# Binding a Chitinophagaceae gliding motility protein

A tyrosine sits on a strand of this gliding motility protein from Chitinophagaceae, in a broad site of aromatic and aliphatic side chains. Facing it is a 64-residue minibinder.

Target: MKKLYVSGALLLATFFSFAQQRDPKAKAILDEVSTKFKTYQTVSANFAYSIQNAQGKVLSKKSGTVNMKGQKFNISFGNNKIISDGTTIWNYDPSSKEVTVNTANKSESTITPQKLFTDFYNKDFMYVMGNDSKIGSKTVTNIIMQPIDKNKPFSRLYLAIDKAAKTVVGTTVVEKGGNRYVYMISSLKPNVPMPDTQFTFDKAKYPGVEVVDLR

Starting binder: EDFFFDFGSAIGFFLFVLLNPDFLIPPEPKSKKIREDPDNEEAIEEAIEEFWRKMVEFLQEYFR

The effect of each change is inferred from a predicted complex, so structures and outcomes alike are computed, not measured. Each round alters the incumbent, the best design so far. Changed positions are the binder's, and the residues they touch are the target's.

## The helices and the tail

What follows from A to H at position 10, V to G at 56 and F to A at 63? A10, in the first helix, touches F73; V56, in the third, meets I82 and N91; the tail's F63 lies against Q71 and F73. The modelled interaction gets far weaker, with no reliable placement. Crowding at 10 or lost packing at the other two could be responsible.

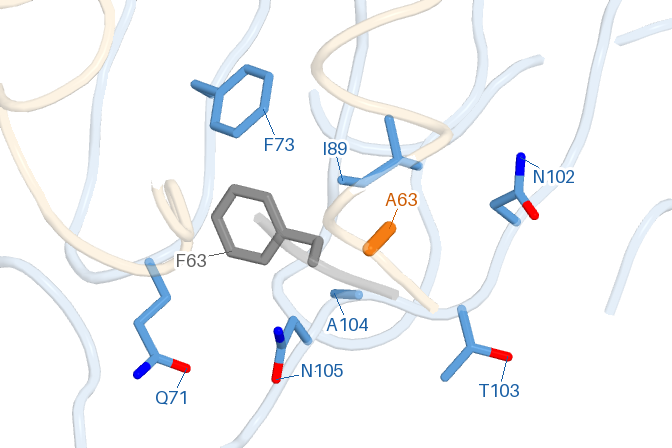
F to A at binder position 63 near target Q71, F73 and N105, with the old side chain gray, the new orange and the target blue. Throughout, dashed lines are the polar contacts of just the one model drawn; a bond that most other predictions lack is treated as absent in the text.

What about P to R at position 26, I to Q at 48 and R to H at 64? P26 touches Y181, I48 nestles among Y49, I51, S60, K62 and F77, and R64 hydrogen-bonds to N105 through its backbone. Again the modelled interaction is much weaker and the pose uncertain. A polar amide may suit the largely greasy pocket at 48 poorly, though that change is not tested alone.

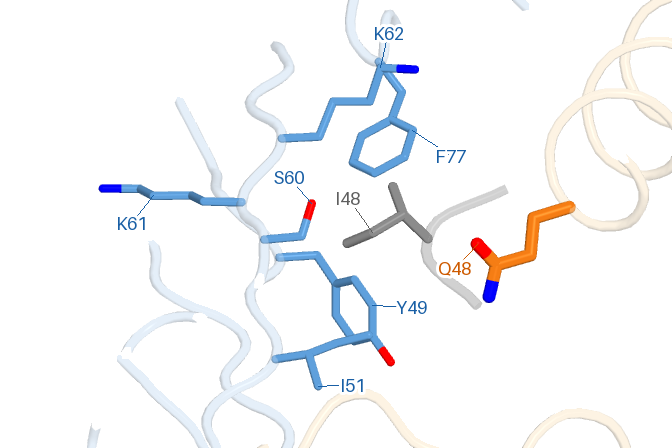
I to Q at position 48, overlaid on the earlier pose by target Y49, I51 and F77.

## The first helix and its following loop

How do I to S at position 11 and L to Y at 24 fare? I11 packs against V43 and M68, while the loop's L24 contacts Y49, T171, V173 and Y183. The modelled interaction strengthens, and both changes carry forward. S11 only grazes the target, and Y24 keeps leucine's partners and backbone hydrogen bond to Y49. The binder shifts and its R35 gains a salt bridge to target E175, so repositioning may be the benefit.

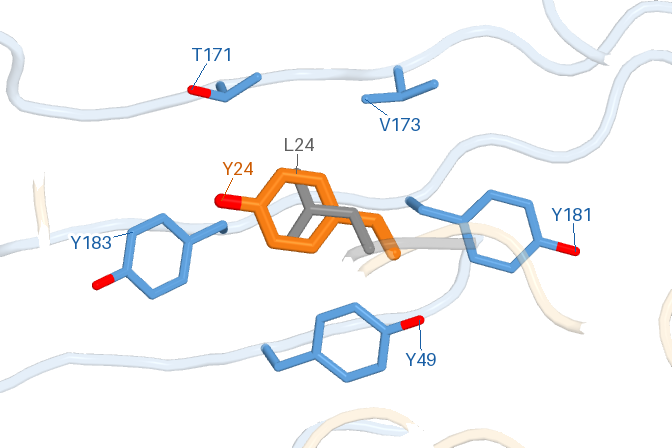
L to Y at position 24 beside target Y49, V173 and Y183.

And F to L at position 14, Y to L at 24 and I to L at 25? F14 touches V66, Y24 sits as just described, and I25 meets P153, F154, V173 and Y181. A stronger modelled interaction makes this the incumbent. L14 adds I185, L24 keeps the same partners and L25 loses V173. The pose moves again, perhaps because the smaller residue at 14 lets the helix settle.

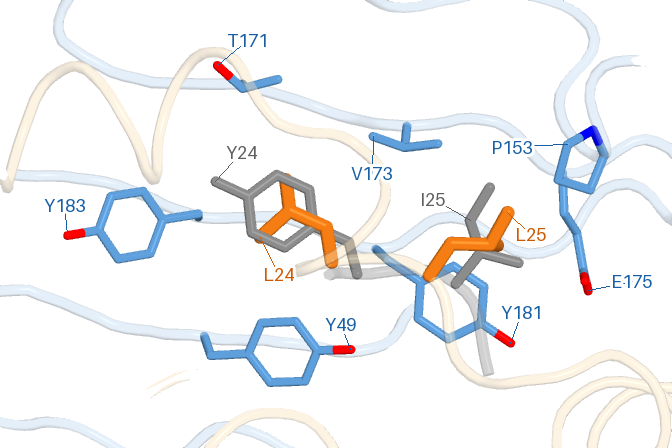
Y to L at position 24 and I to L at 25, near target Y49, P153 and Y181.

What comes of F to M at position 5, L to A at 15 and L to T at 19? F5 touches I111; L15 meets F37, P113 and F117; L19 meets L116, F117 and F120. The modelled interaction barely changes, so the incumbent stays. M5 has no lasting contact, but A15 and T19 still reach this hydrophobic patch, which apparently accepts smaller side chains.

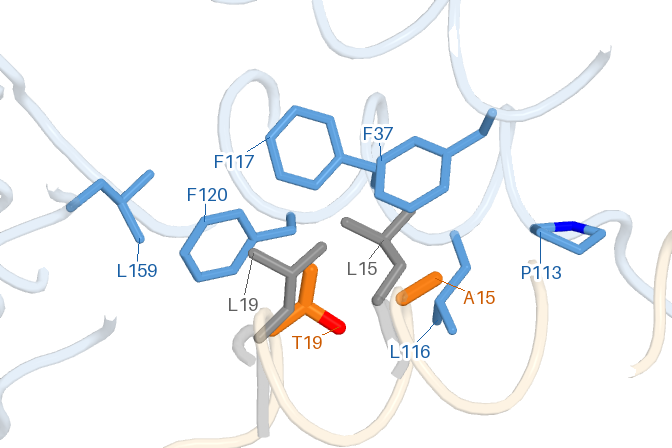
L to A at position 15 and L to T at 19, facing target F37, L116 and F117.

What happens with F to L at position 13, L to Q at 14 and Q to E at 60? F13 rests on M68 and I75, L14 on V66 and I185, and Q60 brushes I82 and its surroundings. The modelled interaction weakens sharply, leaving no trustworthy pose. Burying glutamine against nonpolar strand residues is one plausible cost.

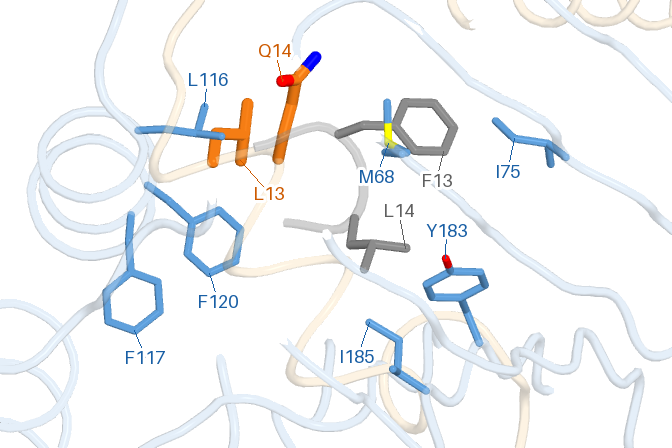
F to L at position 13 and L to Q at 14, overlaid on the earlier pose near target M68, I75 and I185.

## Along the target's strands

How does the binder take L to I at position 24, F to W at 51 and Y to L at 62? L24 holds its site by Y49, F51 meets Y49, F77 and Y183, and Y62 touches S107. The result is a weaker modelled interaction. I24 trades packing on Y49 and Y183 for Y181, W51 adds F47, and L62 scarcely reaches S107. Tryptophan may be too bulky, but the contacts do not settle the cause.

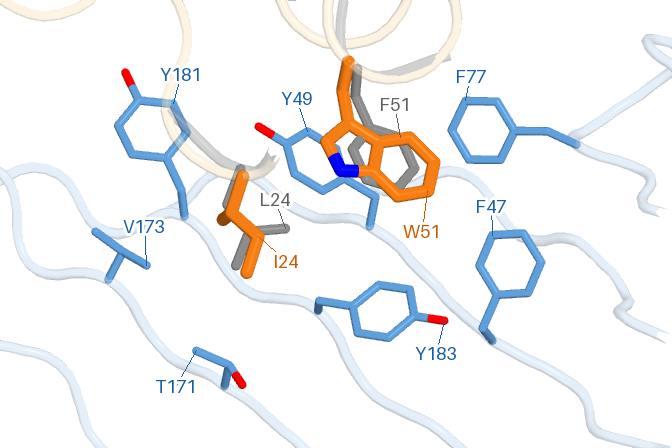
L to I at position 24 and F to W at 51, around target F47, Y49 and Y183.

What of L to V at position 24 with F to T at 63? L24 packs beside Y49, and F63 against Q71 and F73. The modelled interaction holds level, and neither change is kept. V24 packs only on V173 and Y181 but retains the backbone bond, while T63 makes glancing contacts. Neither large side chain seems essential.

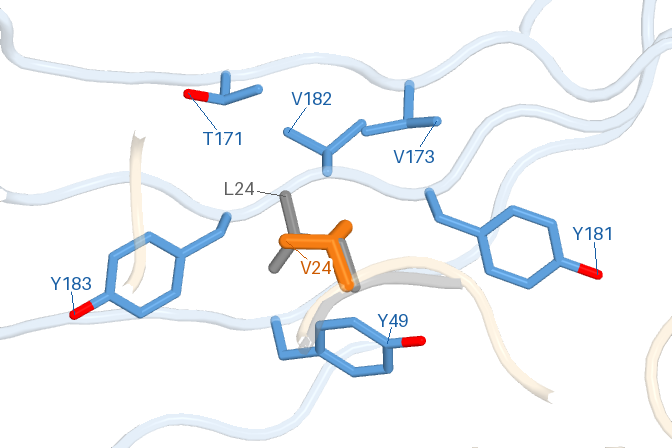
L to V at position 24 near target Y49, V173 and Y181.

Where do F to N at position 5, A to V at 47 and L to M at 59 lead? F5 touches I111, A47 skims Y49 and I51, and L59 meets F73, I75 and I82. The modelled interaction is about the same, and the incumbent stands. N5 loses contact, V47 packs on Y49, I51 and Y181, and M59 gives up I82. Gains and losses may cancel.

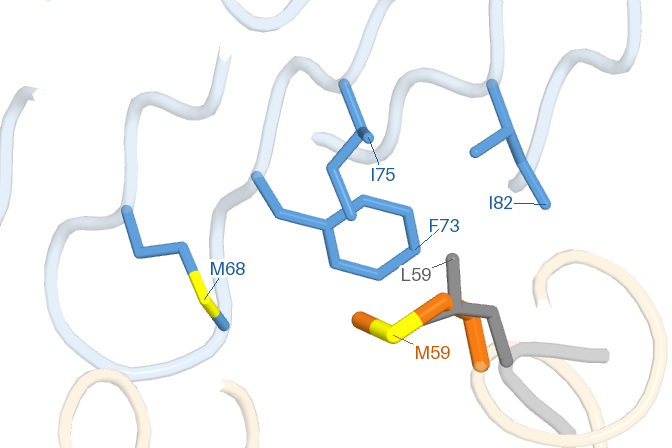
L to M at position 59 beside target F73, I75 and I82.

What do L to Q at position 25 and I to L at 44 bring? L25 touches P153, F154 and Y181; I44 touches target L59. With little difference in the modelled interaction, both are dropped. Q25 hydrogen-bonds to the backbone of P153, possibly offsetting its polarity, and L44 adds I51 and S60.

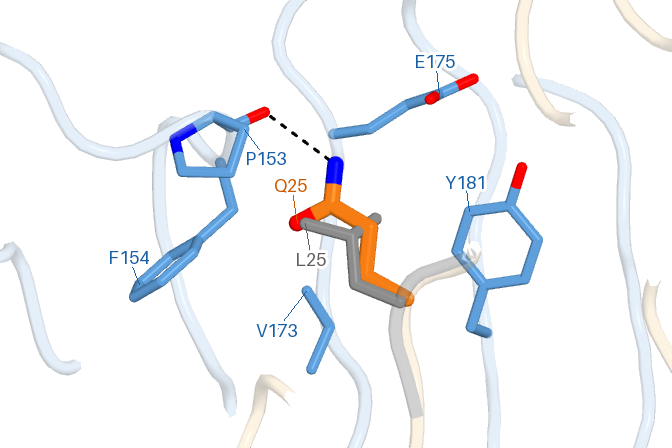
L to Q at position 25 near target P153 and Y181.

## The helical faces

What about S to P at position 11, L to F at 14 and V to P at 17? These residues touch, respectively, F37, V66 with I185, and Y183. The modelled interaction stays much as it was, as does the incumbent. P11 lies along Y40 to V43, F14 meets V66, M68 and I75, and P17 grazes L116 and F117. Proline disrupts helices, but a shifted pose seems to supply substitute contacts.

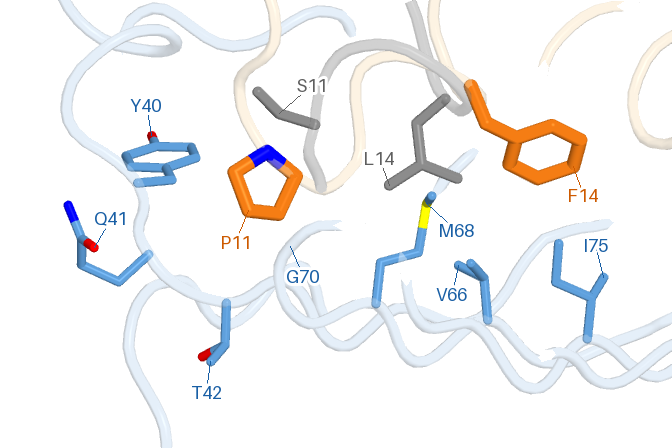
S to P at position 11 and L to F at 14, near target Y40, V66 and M68.

How do V to F at position 17, P to G at 29 and K to R at 54 turn out? V17 touches Y183; the other two have no consistent partner. The modelled interaction gets stronger, and all three are adopted. F17 still meets Y183, while G29 and R54 remain unengaged. Binder P21 regains L157 and V173, and binder L25 regains V173. Aromatic packing or a better-seated loop could explain the gain.

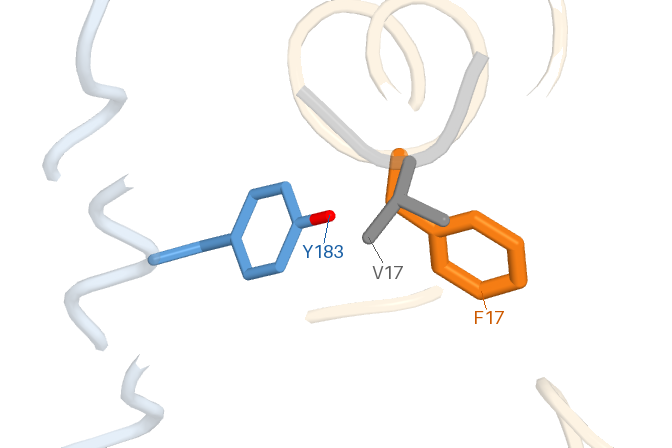
V to F at position 17 against target Y183.

And A to D at position 10, I to F at 34 and L to F at 59? A10 now sits on V43 and M68, I34 on I51, and L59 on F73, I75 and I82. A far weaker modelled interaction results. D10 keeps alanine's neighbours, F34 adds Y181, and F59 loses I82, as methionine did without evident cost. Charge against a nonpolar surface at 10 is a likely suspect, though added bulk may contribute.

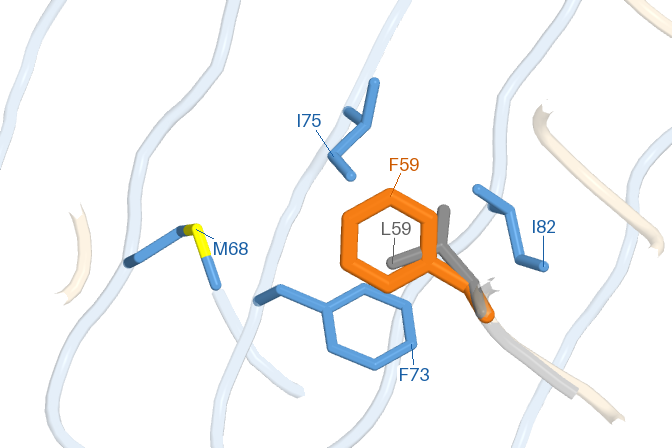
L to F at position 59 by target F73, I75 and I82.

What follows L to G at position 19, E to K at 61 and F to L at 63? L19 covers L116, F117 and F120, E61 brushes N105, and F63 meets M68, Q71 and F73. The modelled interaction is essentially unmoved, so nothing carries forward. G19 nearly leaves its patch and K61 is free. L63 packs on F73 and I89 and makes a backbone bond with N105, perhaps compensating.

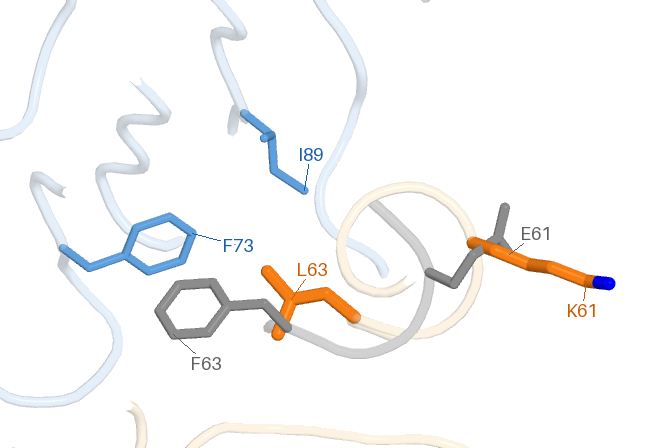
E to K at position 61 and F to L at 63 near target F73 and I89, with the old binder overlaid on the new pose.

What comes of L to R at position 15, I to R at 44 and M to F at 55? L15 touches F37, P113 and L116, I44 touches target L59, and M55 touches F47. The incumbent stays, the modelled interaction being similar. R15 keeps only F37, F55 moves to I75, and R44 hydrogen-bonds to S60 and the backbone of target L59. Arginine's long stem may allow packing while its charge stays exposed.

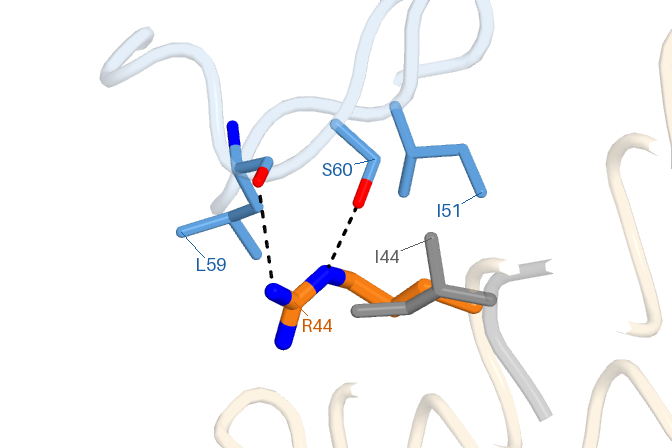
I to R at position 44 beside target I51, L59 and S60.

## The whole interface

The best design comes from round twelve, with a modelled interaction far stronger than at the start. Its binder residues S11, L14, F17, L25, G29 and R54 differ from the original.

Final binder: EDFFFDFGSASGFLLFFLLNPDFLLPPEGKSKKIREDPDNEEAIEEAIEEFWRRMVEFLQEYFR

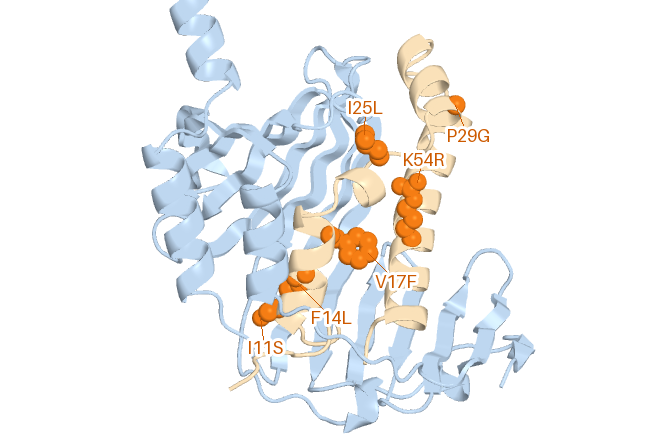
The final complex, with the target pale blue, the binder pale orange and the changed side chains as orange spheres.

The predictions favor broad hydrophobic coverage of the target's strands. In the first helix, that means small A10 against V43 and M68, nonpolar residues at 13 and 14 by I75 and I185, and F17 and L18 on Y183. The loop supplies P21 against F154 and a backbone bond from position 24 to Y49. The third helix places I48, F51 and W52 around target F77, with leucine or methionine at 59 by F73.

Binder positions 5, 15, 19, 25, 44 and 63 tolerate some variety. Although these changes were only tried in groups, the predictions argue against histidine or aspartate at 10, glutamine at 14 or 48, and larger rings at 51 or 59.